The target is a bacterial thioredoxin family protein: MLFRKKEENNENKNTRIKVLGSGCSKCNELEKNTKEVLKDLNIDEEVAHIKDFKEIMKYGVMTTPVLLVDEKILVSGRVPNIKELKELIQENI

The starting design is a helical minibinder of 92 residues: SMARRVSRELRRLFRELARVVNMPISLSEKVRLYRRIVRKAVRVYKKAKGSRVGQQMVKDFLQFIKDYLQQKYGDKPEFNEIFDIIDAVLND

Computed backbone of the complex, before any changes:
Amino acid sequence: MLFRKKEENNENKNTRIKVLGSGCSKCNELEKNTKEVLKDLNIDEEVAHIKDFKEIMKYGVMTTPVLLVDEKILVSGRVPNIKELKELIQENI
Amino acid sequence: SMARRVSRELRRLFRELARVVNMPISLSEKVRLYRRIVRKAVRVYKKAKGSRVGQQMVKDFLQFIKDYLQQKYGDKPEFNEIFDIIDAVLND
């Protein structure tokens, strides 16, 4: 069995799925909803929550929260409901 | 549209913000430059009156700035005026 460093880490920059935001209520809601959608879709991916401002700025975003999948912005500045979020993730994973 | 104009102005302010973040300057100069950026964002907010989307974009940008400044300088009273200016918009 190979050791894999795929433990969930809110600041894990190497994951496919990232939530950018400093931990405001919208940022936490987006992360929670994203995790719920991944569970519902049976997708085995980690969600990294990037909270460090300098790291967030490197992505060129100027609002939060942001949902990234494979470096593509799926959501910016809002929290979609579960139905919309499922559609967005399915179309881009 | 107003939302597109707001987006363009906020992107310009974001570039100013990024430059100030990386400047090796005194705290008093940081305060002065951040205050200028925040005041410009407030003007964008006022110009976007009548556009709920445009005004919300500015609120989100100001919340973004506040989150950074609180994280970095939350214990510095020199930033209290800046936080008051931001909060006046956020609570509008």

The site combines the target's helical Phe53, Lys54, Ile56 and Met57 with its loop residues Ser22, Lys51, Asp52 and Gly60 through Thr64. The binder meets it with helices 1 and 3. Nothing here has been made or assayed; all structures and binding effects are computed. Each step mutates the running best, initially the starting design, and residues are the binder's unless assigned to the target.

Swap in leucine in place of Arg11, aspartate in place of Val21 and valine in place of Phe61, and predicted binding ends up weaker. Arg11 and Phe61 originally lie against target Met62, and Val21 against target Lys54. The variant cannot be placed reliably, so poorer coverage of the methionine is only a possible cause.

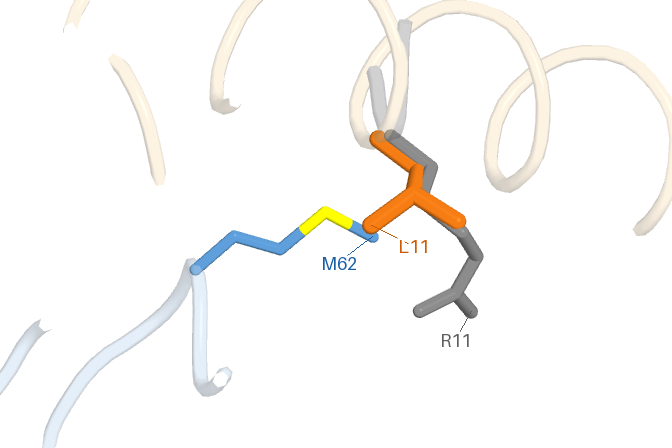
Leucine in place of Arg11, overlaid on the earlier pose by target Met62, with the old side chain gray, the new orange and the target blue. Dashes in these pictures mark polar contacts in a single prediction; the discussion ignores those that don't recur across predictions.

Taken together, proline in place of Leu10, isoleucine in place of Leu17 and valine in place of Phe61 appear to disfavor modelled binding. Leu10 and Phe61 normally touch target Met62, and Leu17 target Phe53. The new geometry is uncertain, but proline lacks a backbone amide hydrogen and may disrupt helix 1.

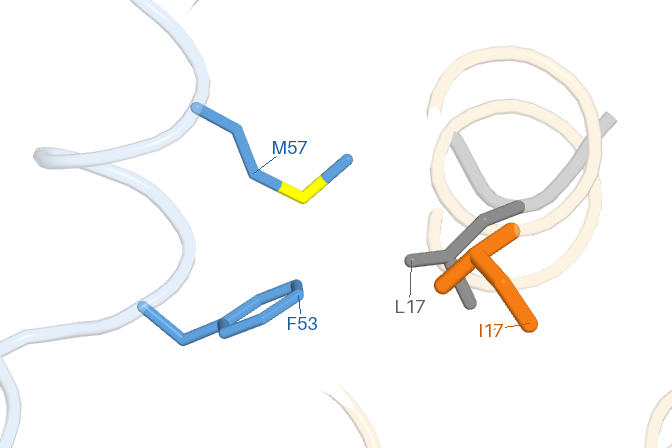
Isoleucine in place of Leu17, overlaid near target Phe53 and Met57.

Given lysine in place of Leu10, leucine in place of Arg11 and glutamate in place of Tyr68, binding is expected to diminish. No dependable complex emerges. Two charges arrive where side chains rested on target Met62 and Phe53, and such nonpolar partners probably offer little compensation for shedding water.

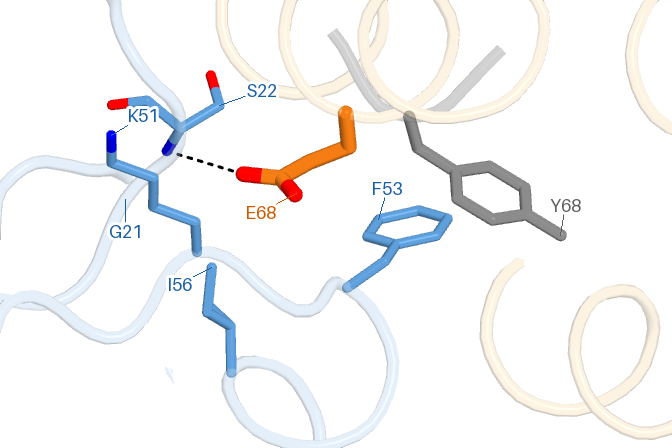
Glutamate in place of Tyr68, near target Ser22, Lys51 and Phe53.

Threonine in place of Asp60, tyrosine in place of Phe61 and phenylalanine in place of Tyr68 make predicted binding worse. This step removes the charge that pairs with target Lys26 and alters rings touching target Met62 and Phe53. Any of these could matter, and the new arrangement is unresolved.

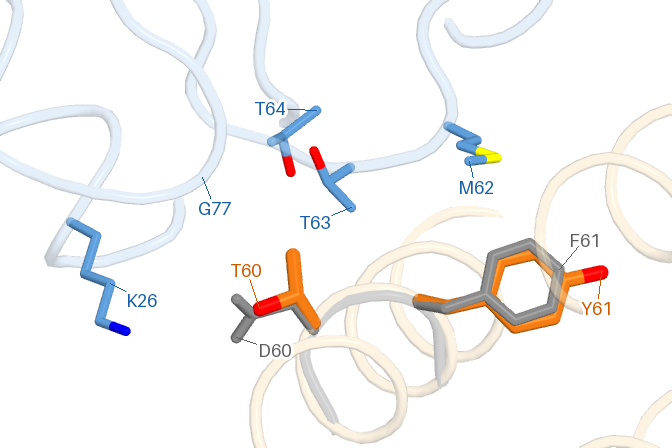
Threonine in place of Asp60 and tyrosine in place of Phe61, overlaid near target Lys26, Met62 and Thr63.

With isoleucine in place of Leu10, tryptophan in place of Phe14 and valine in place of Leu17, the binder is predicted to hold less firmly. Phe14 nestles among target Met57, Val61 and Met62. Tryptophan may crowd that space, although there is no trustworthy structure to check.

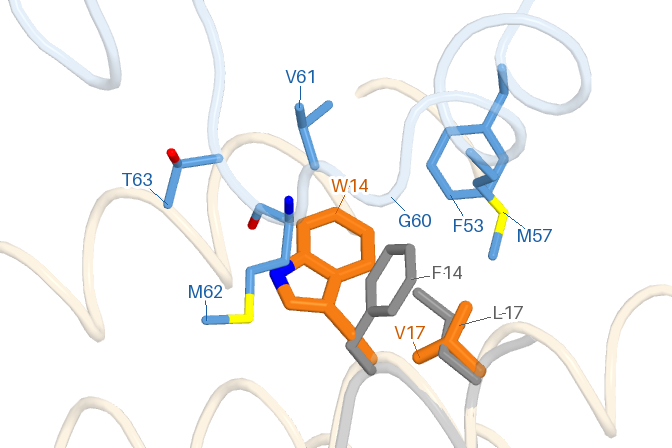
Tryptophan in place of Phe14 and valine in place of Leu17, overlaid near target Phe53, Met57 and Met62.

In the complex, asparagine in place of Phe14, phenylalanine in place of Tyr34 and aspartate in place of Asn80 enhance computed affinity. Asn14 still touches target Met62 and hydrogen-bonds to the backbone of target Val61, perhaps offsetting the lost ring. Val21 gains target Met57 and Phe64 gains target Val61, while Leu17 leaves target Phe53. Positions 34 and 80 make no steady contact. All three mutations enter the running best.

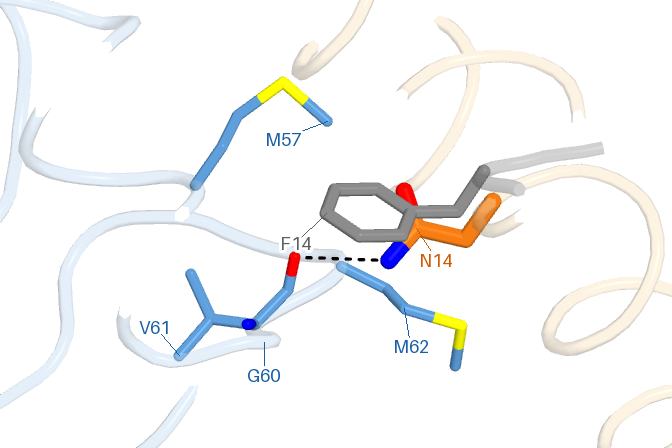
Asparagine in place of Phe14, near target Met57, Val61 and Met62.

Swap in phenylalanine in place of Asn14, alanine in place of Asp67 and asparagine in place of Asp80, and the binder ends up weaker in the prediction. Phe14 trades the hydrogen bond for its former packing, Ala67 meets target Phe53, and Phe64 loses target Val61. These mixed changes single out no cause.

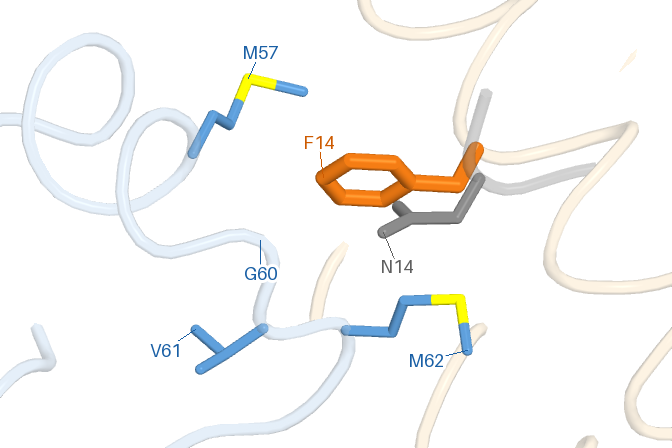
Phenylalanine in place of Asn14, near target Met57, Val61 and Met62.

As a group, valine in place of Ala18, phenylalanine in place of Tyr68 and phenylalanine in place of Gln71 appear to disfavor modelled binding strongly. Gln71 hydrogen-bonds to the backbone of target Lys51, which a phenylalanine side chain cannot do. That loss may contribute, but the variant's placement is unclear.

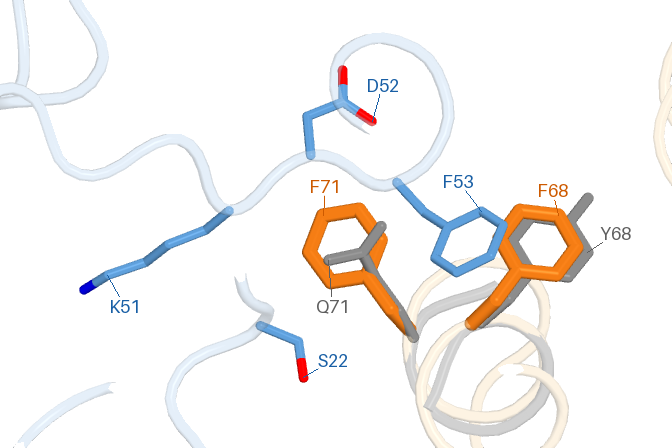
Phenylalanines in place of Gln71 and Tyr68, overlaid near target Lys51 and Phe53.

Given glycine in place of Phe61, methionine in place of Phe64 and tyrosine in place of Gln71, expected binding is diminished. The binder sits differently: Gly61 only grazes target Met62, Met64 lacks the old contacts with target Thr63 and Thr64, and Tyr71 lies against target Met57 and Lys58. The two lost rings plausibly help seat helix 3.

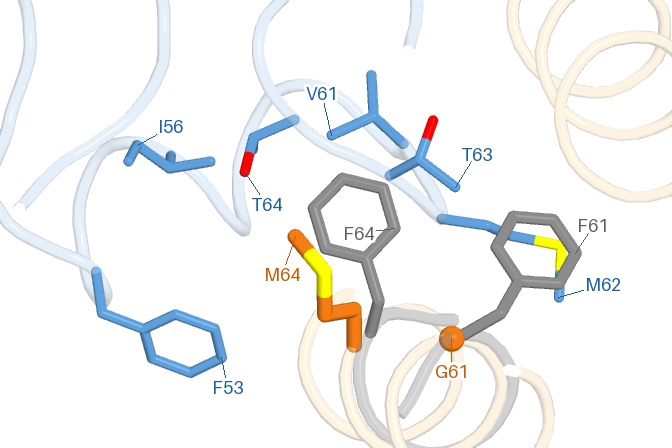
Methionine in place of Phe64 and glycine in place of Phe61, near target Phe53 and Met62, with the old binder overlaid on the new pose.

Glutamate in place of Arg11, alanine in place of Asp60 and phenylalanine in place of Tyr68 make computed binding far worse, leaving no credible pose. Asp60 only brushes the target in the running best, so suspicion leans toward the charge reversal beside target Met62 or the lost tyrosine hydroxyl.

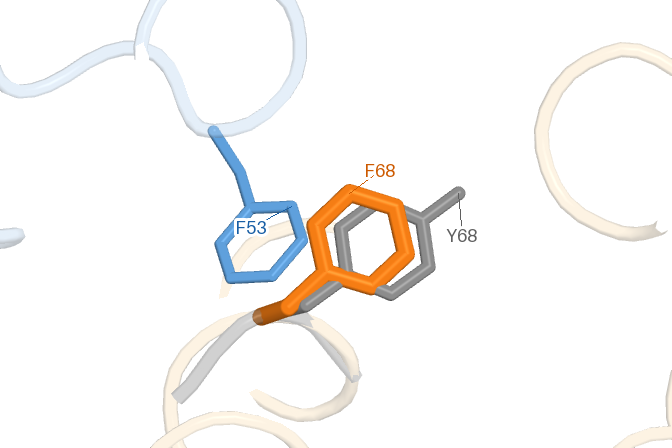
Phenylalanine in place of Tyr68, overlaid near target Phe53.

With arginine in place of Glu16, alanine in place of Val21 and arginine in place of Lys47, the binder is predicted to hold about as firmly. Positions 16 and 47 lack steady contacts, and Ala21 still reaches target Met57. Phe64 adds target Ile56 and Tyr68 adds target Met57 without evident benefit. The running best stays unchanged.

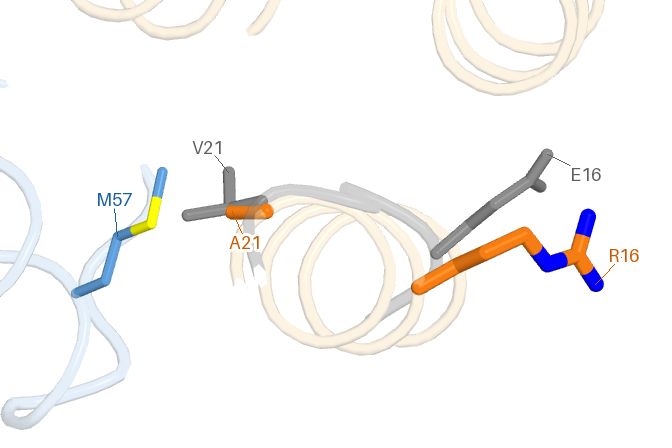
Alanine in place of Val21 and arginine in place of Glu16, with target Met57.

In the complex, phenylalanine in place of Asn14, valine in place of Ala18 and alanine in place of Asp67 greatly enhance predicted affinity, and all join the running best. Phe14 spans target Met57, Gly60, Val61 and Met62. Val18 presses against target Met57, which alanine scarcely reached, and Ala67 exchanges faint contacts with target Ser22 and Thr64 for target Phe53. Arg11 gains a hydrogen bond to the backbone of target Gly60, Tyr68 reaches target Met57, and Phe64 trades target Val61 for Ile56.

Phe14 and Ala67 fared worse earlier, alongside Ala18 and Asn80, so their setting matters. Val18 may complete a nonpolar surface around target Met57, though a contribution from Asp80 cannot be excluded.

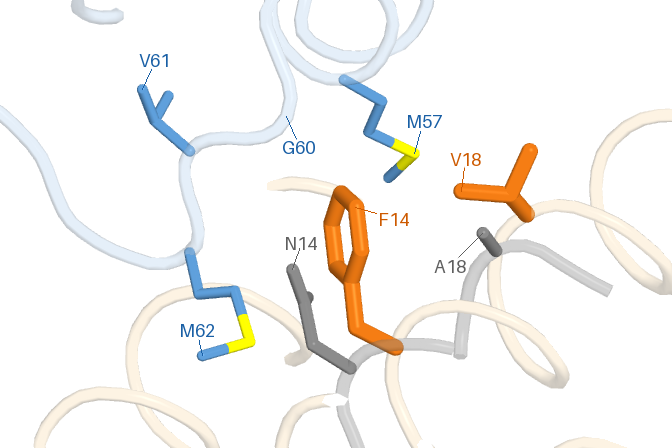
Phenylalanine in place of Asn14 and valine in place of Ala18, near target Met57, Gly60, Val61 and Met62.

Swap in histidine in place of Phe14, asparagine in place of Asp60 and tryptophan in place of Tyr68, and modelled binding ends up far weaker. The new contacts are unknown. Both original rings touch target Met57, where histidine may be too polar and tryptophan too bulky.

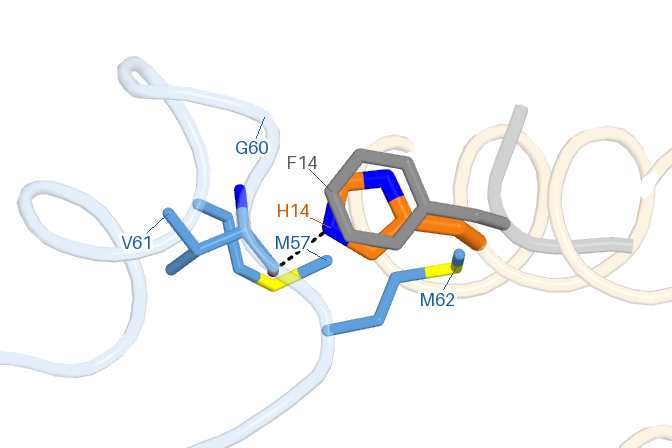
Histidine in place of Phe14, near target Met57 and Met62.

Taken together, isoleucine in place of Val18, histidine in place of Asn22 and alanine in place of Asp60 appear to disfavor predicted binding. His22 makes fuller contact with target Lys54, but Ile18 merely skims target Met57 and Ala60 loosens from target Thr63. At position 18, fit seems to matter more than added bulk.

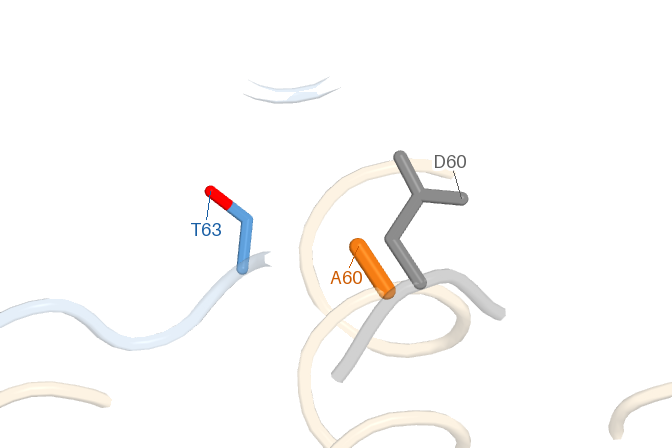
Alanine in place of Asp60, near target Thr63.

Given phenylalanine in place of Lys30, lysine in place of Arg52 and aspartate in place of Ala67, binding is expected to decline. Positions 30 and 52 have no lasting target contact. Asp67 still touches target Phe53, probably an unfavorable setting for a carboxylate, and Val21 loses target Lys54.

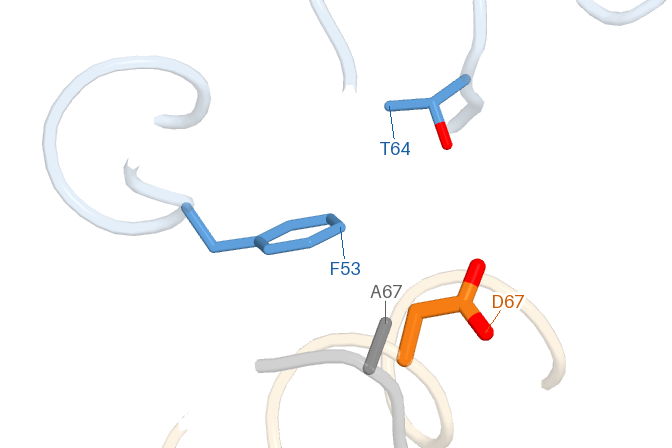
Aspartate in place of Ala67, near target Phe53 and Thr64.

Tryptophan in place of Leu10 and valines in place of Phe61 and Phe64 make predicted binding far worse. Phe64 bridges the target's helix and loop, from its Phe53 to its Thr64, while Phe61 covers target Met62. The variant has no settled placement, but valines are probably too short for these roles.

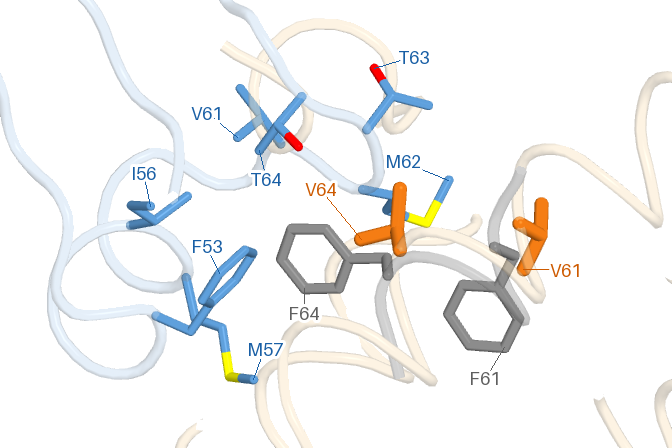
Valines in place of Phe64 and Phe61, overlaid near target Phe53, Ile56 and Met62.

With phenylalanine in place of Leu10, glutamine in place of Arg11 and arginine in place of Phe14, the binder is computed to hold far less firmly. No reliable contacts emerge. Likely costs include a charge between target Met57 and Met62 and the loss of Arg11's bond to target Gly60.

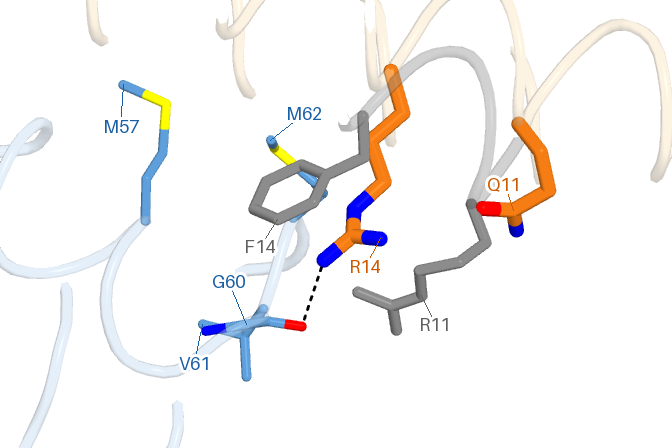
Arginine in place of Phe14 and glutamine in place of Arg11, near target Met57, Gly60 and Met62.

In the complex, histidine in place of Arg11, glutamate in place of Val18 and proline in place of Asp60 sharply reduce predicted affinity. The pose is doubtful, but histidine may fall short of target Gly60, glutamate brings charge toward target Met57, and proline could distort helix 3.

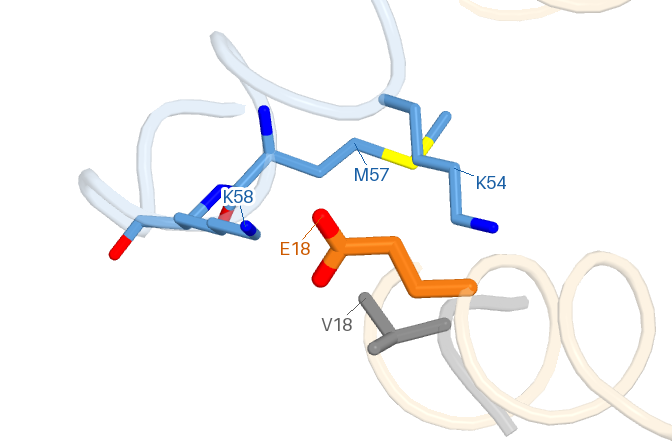
Glutamate in place of Val18, overlaid near target Lys54, Met57 and Lys58.

The best design overall, predicted to bind far better than the start, carries Val18, Phe34, Ala67 and Asp80, with Phe14 restored: SMARRVSRELRRLFRELVRVVNMPISLSEKVRLFRRIVRKAVRVYKKAKGSRVGQQMVKDFLQFIKAYLQQKYGDKPEFDEIFDIIDAVLND

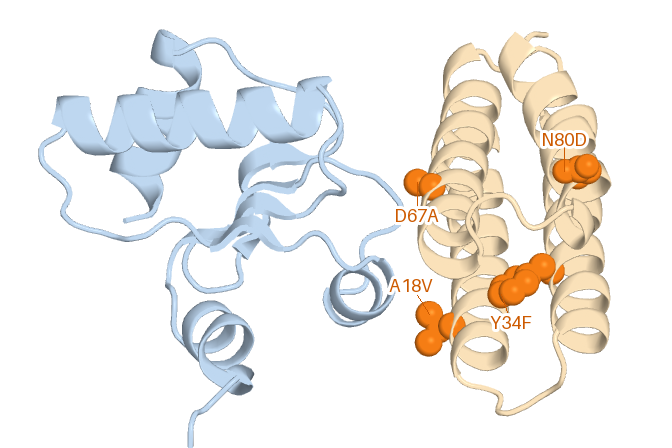
The whole final complex, with the target pale blue, the binder pale orange and side chains that differ from the start as orange spheres.

For this target, the predictions favor a closely fitted nonpolar face over its Phe53, Met57 and Met62. Phenylalanines at binder positions 14, 61 and 64 and tyrosine at 68 form the center, supported by Leu17, Val21, a compact valine at 18 and a small, uncharged alanine at 67. Around them, Arg11 hydrogen-bonds to the backbone of target Gly60, Gln71 does so with target Lys51 and Phe53, and Asp60 rests against target Thr63.

The predictions disfavor charges at 14, 18, 67 or 68, smaller side chains at 61 and 64, tryptophan within this face, and proline in the contacting helices. Because every step combines mutations, these preferences are inferences, and each is best judged together with its neighbors.